# Nanobody mutants against a helix-turn-helix protein

The target was a helix-turn-helix domain-containing protein from Xanthomonadaceae.

Target sequence: MASPEQLNEVVSDFMTARQAAQAIGCHIRTLKLWKANGYGPDHFYIGKRLFYRRTDVISWLQQISETKAPVTKGRRVRA

Starting nanobody, numbered sequentially along the chain: EVQLVESGGGVVQPGGSLRLSCVASRIIGRINVAAWYRQTPGNQRDWLATIIRGGDTSYADSVKGRFTVSRDNAKNTVYLQMNSLRPEDTALYYCRDVLRDYWGQGTLVTVSS

Backbone model:
Amino acid sequence: MASPEQLNEVVSDFMTARQAAQAIGCHIRTLKLWKANGYGPDHFYIGKRLFYRRTDVISWLQQISETKAPVTKGRRVRA
Amino acid sequence: EVQLVESGGGVVQPGGSLRLSCVASRIIGRINVAAWYRQTPGNQRDWLATIIRGGDTSYADSVKGRFTVSRDNAKNTVYLQMNSLRPEDTALYYCRDVLRDYWGQGTLVTVSS
Repeated sequence: MASPEQLNEVVSDFMTARQAAQAIGCHIRTLKLWKANGYGPDHFYIGKRLFYRRTDVISWLQQISETKAPVTKGRRVRA
Repeated sequence: EVQLVESGGGVVQPGGSLRLSCVASRIIGRINVAAWYRQTPGNQRDWLATIIRGGDTSYADSVKGRFTVSRDNAKNTVYLQMNSLRPEDTALYYCRDVLRDYWGQGTLVTVSS
């Protein structure tokens, strides 16, 4: 059975949408609009609650850094 | 207008160290996601490292273990500490505000034996 320290480490790797937005430095509305348009970091759900892995956030930002792609701030939400 | 200013470039011997700085003008506010690149003549800008507001970092394999990106949010400054420099690290180094796609004009690093 995992120790309390191991469980805390696993939980700290997951971020709520608010925490992920804070880590990136964008508004939570922007992050949710990216998600709605199929853009931004990968995400997952526990029940109905939206989460992001730290590694998926940095991987996405690495990808846009490597490709030098511009980030479209929320303007891609129209559909 | 928005400007990022790189500084800290210079001439250094192989094995040496340099620290580059990237300072945003007061007008642009906070750099939330910053990245470093370098360019040699005739080539595209190569990505080196990214740091996010929360402090998480990522590195290109070519510089991992030798270069460290860091930030001082109070000074709105991003740094690239370059250790164990090699002649192949000779390049023009740029910083970028990734979310806003702002680039600096670059600072030259020359590693010569």

All structures were predicted, and every binding outcome was computed from them rather than measured.

## The CDR loops and the target's surface

The first mutant changed binder Arg53 to Ser. This CDR2 arginine lay against target Gly25, and its backbone hydrogen-bonded to that of target Ala23. The mutant was predicted to bind far worse than the starting design, which remained the current lead. It could not be placed reliably on the target, so no contacts were available to explain the drop.

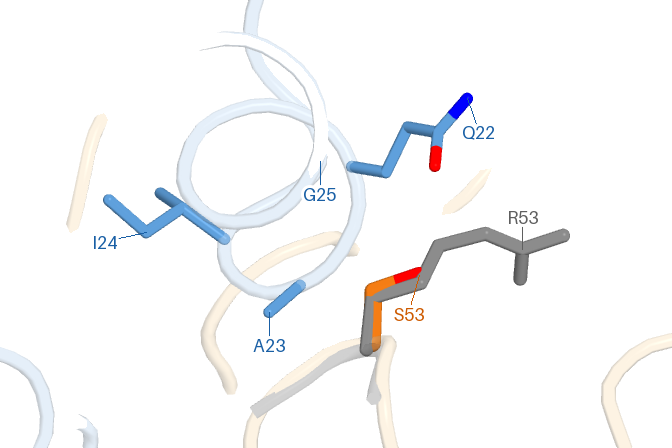
Binder Arg53 to Ser near target Ala23 and Gly25, with the old side chain gray, the new one orange and target residues blue. These views use one predicted model apiece and draw its polar contacts as dashes; the text counts only contacts that most of the models share.

The next combined binder Arg53 to Ile with Gly54 to Asn, at neighbors that each made a backbone hydrogen bond to target Ala23. It came out far behind in the prediction. Its binding position was uncertain, and the effects of the replacements could not be separated.

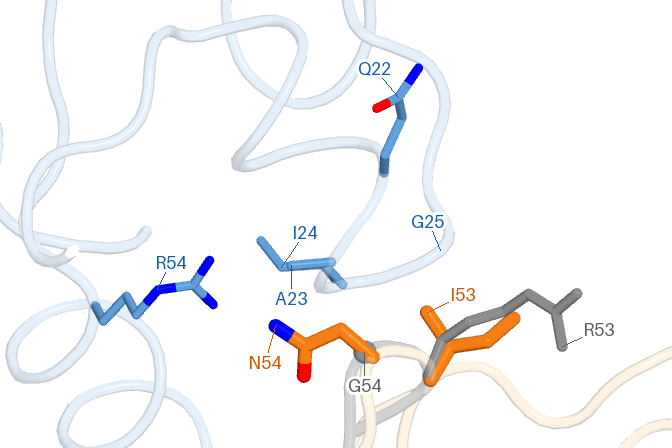
Binder Arg53 to Ile and Gly54 to Asn, overlaid on the earlier pose near target Ala23, Gly25 and Arg54.

In CDR3, binder Arg100 to Tyr replaced a residue with no consistent target contact. Predicted binding was much worse. No dependable complex emerged, and the arginine's contacts offered no explanation.

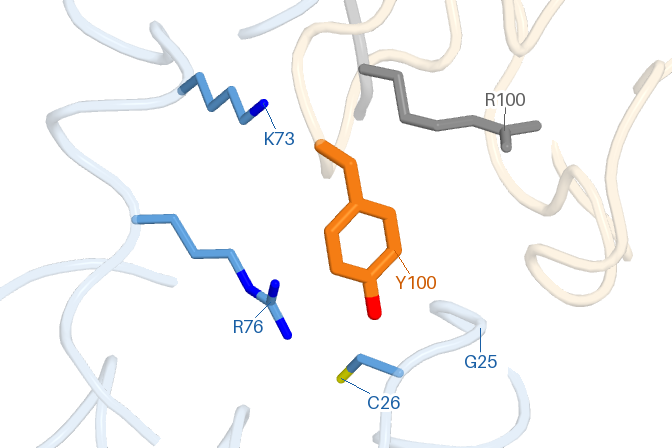
Binder Arg100 to Tyr, with target Gly25, Cys26, Lys73 and Arg76.

Binder Ser58 to Glu was paired with Asp101 to Asn. The serine had rested against target Gln62 and the aspartate against target Pro70. This mutant fell far behind in the prediction. It added a negative charge in CDR2 and removed one in CDR3, but without a trustworthy structure neither change could be blamed.

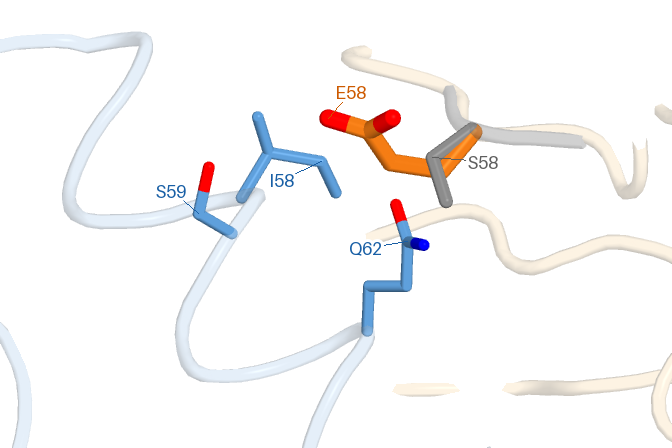
Binder Ser58 to Glu, overlaid on the earlier pose near target Ile58, Ser59 and Gln62.

Another mutant carried binder Val33 to Ala and Arg96 to Lys. The CDR1 valine touched target Leu61, while the CDR3 arginine lay along target Lys68 and hydrogen-bonded to the backbone of target Ile64, Lys68 and Ala69. The pair was predicted to bind far worse, and its placement was unresolved. Lost nonpolar surface or altered hydrogen bonding could have been responsible.

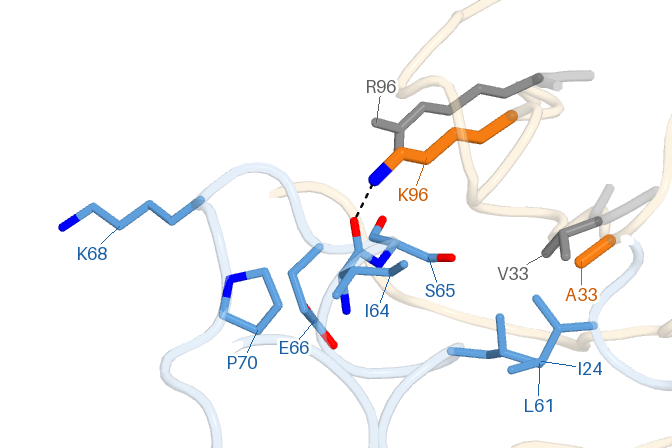
Binder Val33 to Ala and Arg96 to Lys, with target Leu61, Ile64 and Lys68.

## CDR2 and the target's helices

Binder Gly54 to Ser put a side chain on a residue that had met target Ala23 only through a backbone hydrogen bond. The mutant came out ahead in the prediction and became the current lead. Serine kept that bond and also nestled against Ala23. Binder Asp56 drew closer to target Arg54, while binder Leu99 left target Val71. A small side chain probably added contact without disturbing the backbone pairing.

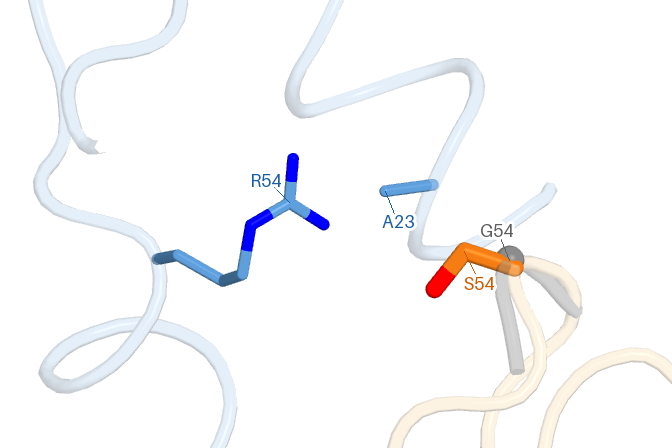
Binder Gly54 to Ser, with target Ala23 and Arg54.

On that background, binder Asn32 to Gly was combined with Thr50 to Leu. The asparagine had touched target Gly25 and hydrogen-bonded to its backbone, and the threonine had hydrogen-bonded to target Ser65. Predicted binding was better, so this mutant became the current lead, with Gly32, Leu50 and Ser54 carried forward.

Gly32 only grazed target Ile24 and Gly25, whereas Leu50 settled against target Leu61 and Gln62. Binder Ile52 traded target Leu61 for Ile24, binder Ser58 formed a hydrogen bond to target Gln62, and binder Leu99 reached target Trp34. Better nonpolar coverage of the helix may have outweighed the lost hydrogen bonds, although neither replacement was tested alone.

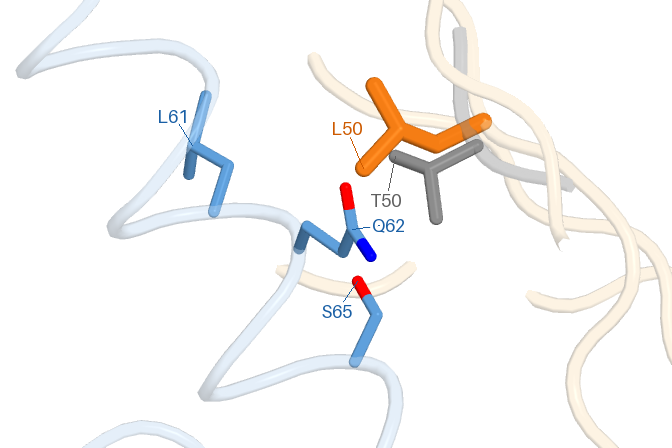
Binder Thr50 to Leu, with target Leu61, Gln62 and Ser65.

Binder Leu50 to Ala then shortened the side chain that covered target Leu61 and Gln62. The prediction put it far behind the current lead. Alanine still touched Leu61 but no longer reached Gln62, and binder Ile52 exchanged target Ile58 for Leu61. The leucine's bulk appeared necessary to fill this space against the helix.

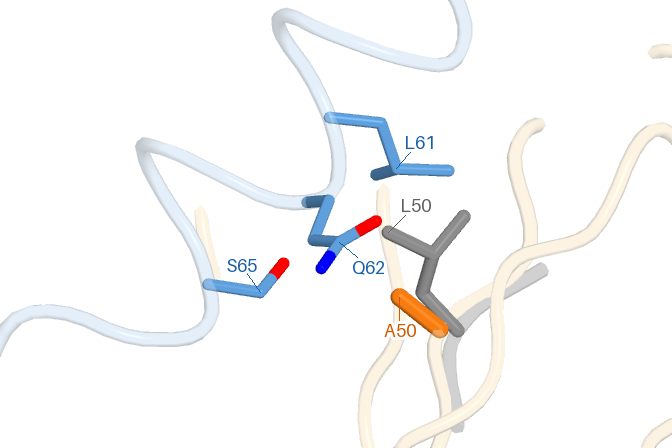
Binder Leu50 to Ala, with target Leu61, Gln62 and Ser65.

Binder Asp56 to Phe replaced a residue that formed a salt bridge with target Arg54 and touched target Ile58. This mutant was predicted to bind much worse. The ring contacted both target residues but could not pair with the arginine's charge, which was the likely cost.

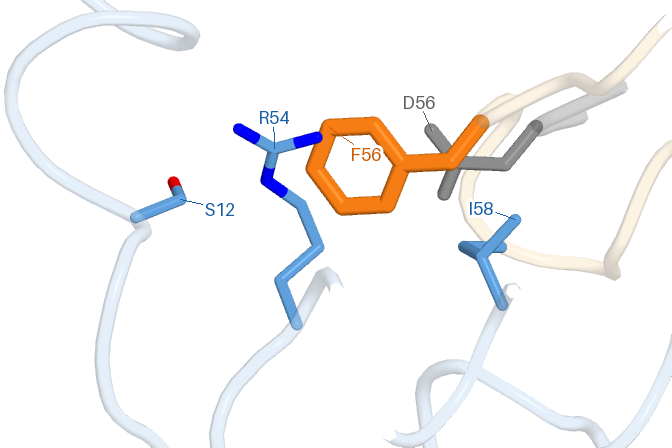
Binder Asp56 to Phe, with target Ser12, Arg54 and Ile58.

## The loops around target Gly25 and Lys68

Binder Gly32 to Lys came together with Arg96 to Tyr. The glycine had brushed target Ile24 and Gly25; the arginine lay along target Lys68 and hydrogen-bonded to the backbone of target Lys68 and Ala69. In the prediction, the mutant came out far behind.

Lys32 touched target Gly25, and Tyr96 touched target Lys68 without the hydrogen bonds. Binder Arg45 lost its backbone bond to Lys68, and binder Asp101 left target Pro70, while binder Trp47 and Val98 gained contact with target Ser65. Weaker polar anchoring of the target loop was one possible cause, and added bulk at binder position 32 was another.

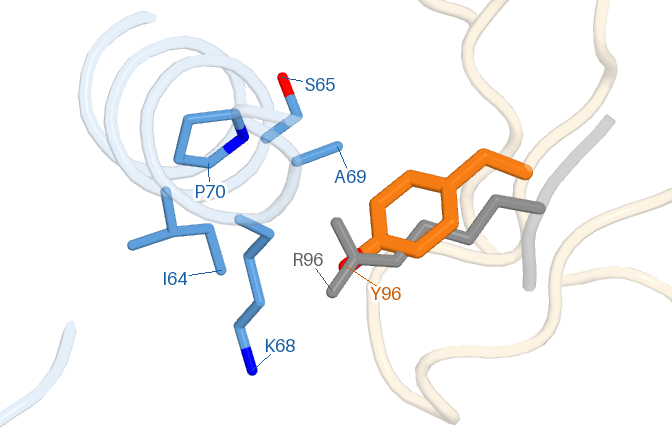
Binder Arg96 to Tyr, with target Ile64, Lys68, Ala69 and Pro70.

The next mutant joined binder Arg53 to Ala with Ser54 to Thr. Both original residues paired with the backbone of target Ala23, and the arginine also touched target Gly25. It was predicted to bind worse. Ala53 kept its backbone bond but lost Gly25, while Thr54 touched Ala23 without bonding to it. Threonine's branched side chain may have disturbed the pairing, though this mutant alone could not establish that.

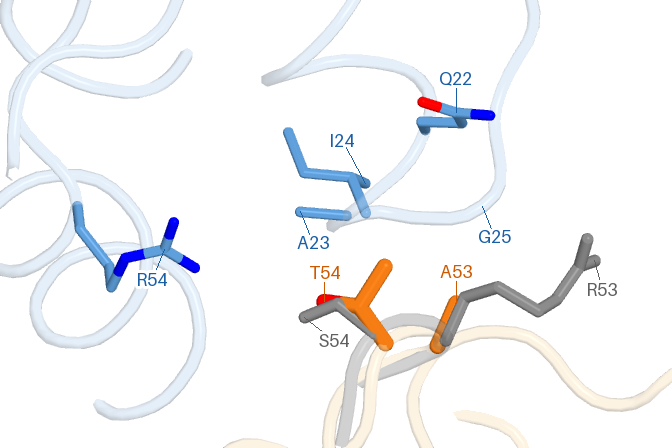
Binder Arg53 to Ala and Ser54 to Thr, with target Ala23, Gly25 and Arg54.

Binder Arg96 to Asn, made alone, shortened the side chain that bonded to the backbone of target Lys68 and Ala69. The mutant came out about level in the prediction, and the current lead stayed. The nanobody shifted, with Asn96 touching and hydrogen-bonding to target Lys68. Binder Arg45 lost its bond to Lys68, but binder Trp47 gained one to target Ser65. A smaller polar residue apparently sufficed once the interface adjusted.

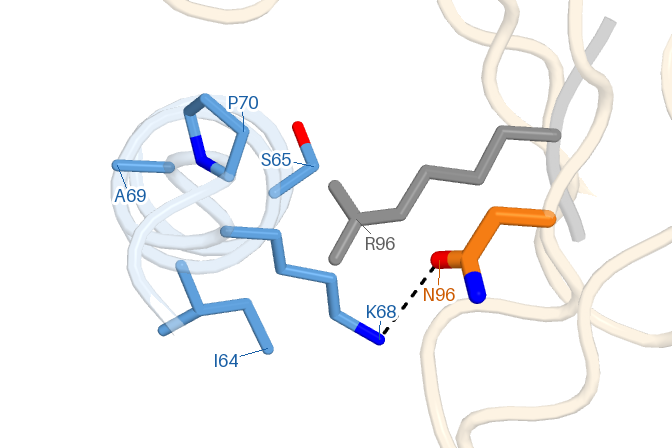
Binder Arg96 to Asn, with target Ser65, Lys68 and Ala69.

Binder Asp56 to Val and Arg96 to Ile replaced the salt-bridge partner of target Arg54 and the residue bonded to the target's Lys68 loop. Predicted binding was worse. The nanobody again shifted; Val56 touched target Arg54 and Ile58, while Ile96 made no lasting contact. The lost salt bridge, the lost hydrogen bonds or both could have accounted for the decline.

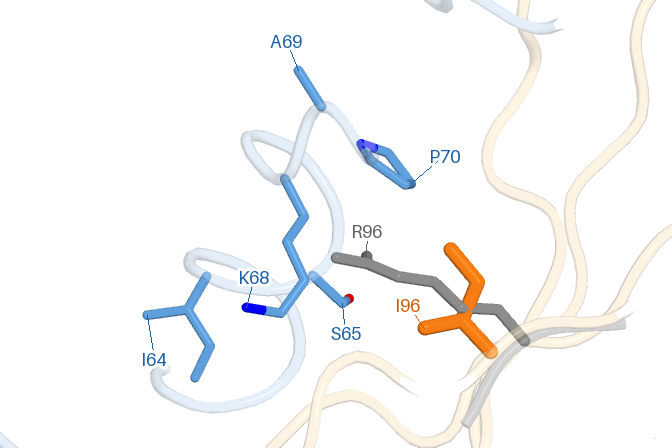
Binder Arg96 to Ile, with target Ile64, Lys68, Ala69 and Pro70.

Farther along CDR3, binder Leu99 to Tyr was paired with Asp101 to Pro. The leucine had touched target Trp34 and the aspartate target Pro70. This mutant came out behind in the prediction.

Tyr99 left Trp34 for target Ile24 and Val71 and hydrogen-bonded to the Ile24 backbone, while Pro101 stayed against Pro70. Binder Arg96 lost its bond to target Ala69, and binder Val98 lost target Ile64. The larger ring or the rigid proline may have reshaped CDR3 at a cost the new contacts did not repay.

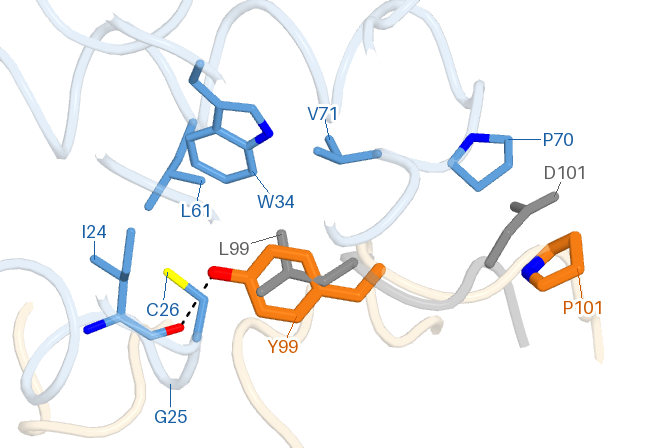
Binder Leu99 to Tyr and Asp101 to Pro, with target Ile24, Trp34, Pro70 and Val71.

## Around target Ala23 and Leu61

Binder Arg53 to Gln removed the charge from the residue that touched target Gly25 and paired with the Ala23 backbone. Predicted binding was essentially unchanged, and the replacement was not kept. Glutamine preserved those contacts and added a hydrogen bond to the backbone of target Gln22. The charge seemed dispensable, and the added bond brought no evident benefit.

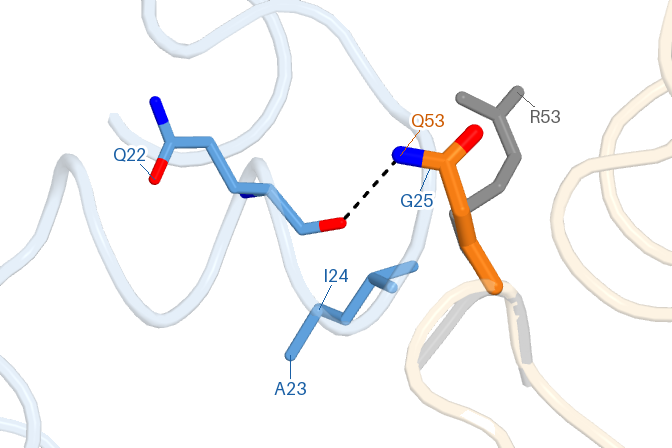
Binder Arg53 to Gln, with target Gln22, Ala23 and Gly25.

Binder Ile52 to Tyr enlarged a side chain lodged among target Ala23, Ile24 and Ile58. The mutant was predicted to bind far worse. No reliable arrangement was found, but a long ring with a polar tip plausibly did not fit this nonpolar space.

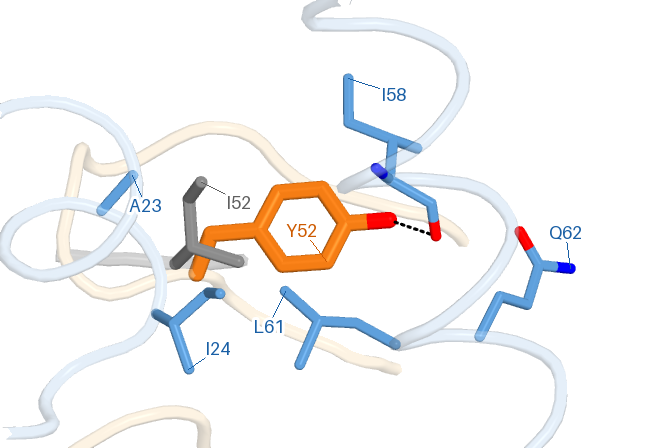
Binder Ile52 to Tyr, with target Ala23, Ile24, Ile58 and Leu61.

Binder Arg53 to Ala was then made alone, trimming the residue beside target Ala23 and Gly25. It came out about even with the current lead in the prediction and was not carried forward. The Gly25 contact disappeared, but the backbone bond to Ala23 survived and was probably what mattered. This pointed to Thr54 as the liability in the earlier pair. It left unexplained why serine at position 53 had fared so poorly in the starting design.

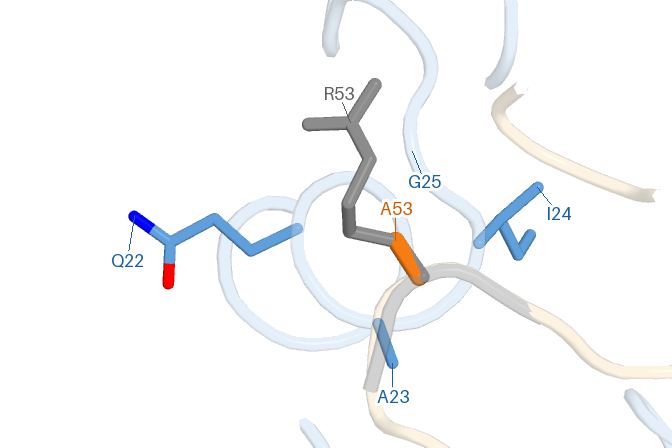
Binder Arg53 to Ala, with target Gln22, Ala23 and Gly25.

Binder Ile52 to Ala cut back the side chain that met target Ala23, Ile24 and Ile58. The prediction placed this mutant far behind. Alanine only skimmed target Ala23, Ile58 and Leu61. Binder Ser54 lost its backbone bond to Ala23, and binder Tyr37 and Arg45 lost their hold on target Lys68. Isoleucine probably both filled the space and steadied the surrounding contacts.

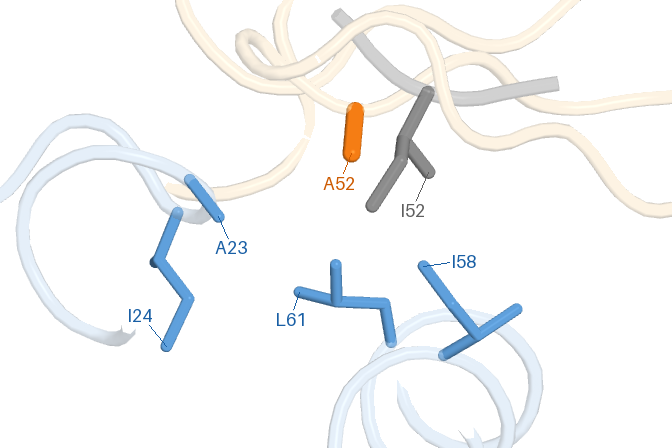
Binder Ile52 to Ala, with target Ala23, Ile24, Ile58 and Leu61.

Binder Val33 to Ile added a carbon to the CDR1 residue touching target Leu61. It was predicted to bind worse. Isoleucine kept Leu61 and also reached target Ile24, so the contacts did not explain the loss, although crowding was possible.

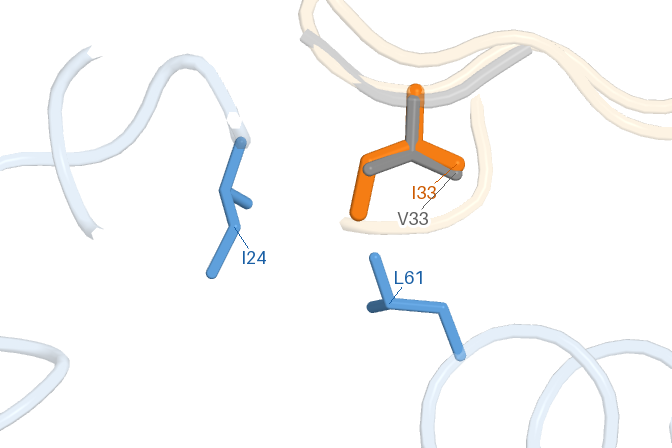
Binder Val33 to Ile, with target Ile24 and Leu61.

## The interface as a whole

The best design carried binder Asn32 to Gly, Thr50 to Leu and Gly54 to Ser. It was predicted to bind far better than the starting nanobody, and its interface was modelled with confidence.

Final sequence: EVQLVESGGGVVQPGGSLRLSCVASRIIGRIGVAAWYRQTPGNQRDWLALIIRSGDTSYADSVKGRFTVSRDNAKNTVYLQMNSLRPEDTALYYCRDVLRDYWGQGTLVTVSS

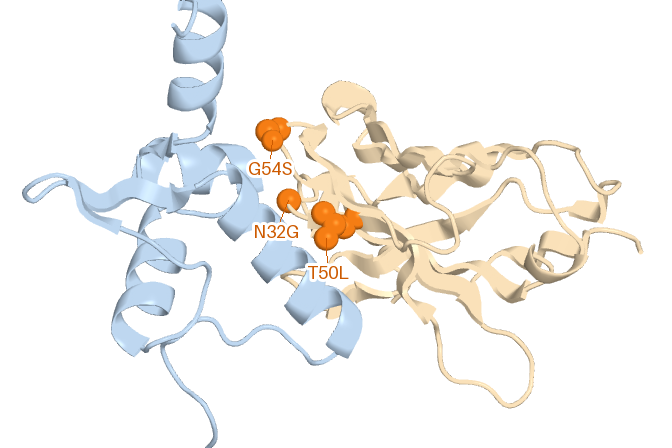
The final complex, with the target pale blue, the binder pale orange and side chains that differ from the start as orange spheres.

The predictions favored closely fitted aliphatic side chains against the target's helices: binder Leu50 on target Leu61 and Gln62, binder Ile52 among target Ala23, Ile24 and Ile58, and binder Val33 on target Leu61. Beside them, they favored backbone pairing of binder positions 53 and 54 with target Ala23, a small serine at 54, and an acidic residue at 56 facing target Arg54. In the improved design, position 53 tolerated glutamine or alanine.

At the target's Lys68 loop, the predictions favored a hydrogen-bonding residue at binder position 96, with arginine and asparagine about equal. Binder framework residues Tyr37, Arg45, Trp47 and Trp103 also lined the target stretch from Gln62 to Lys68, although none was varied.

The predictions argued against shrinking binder positions 50 or 52, enlarging 33 or 52, branching the side chain at 54, giving up the salt bridge at 56, and replacing Arg100 with tyrosine. Added contacts were not enough to improve predicted binding; size and charge apparently had to suit each site.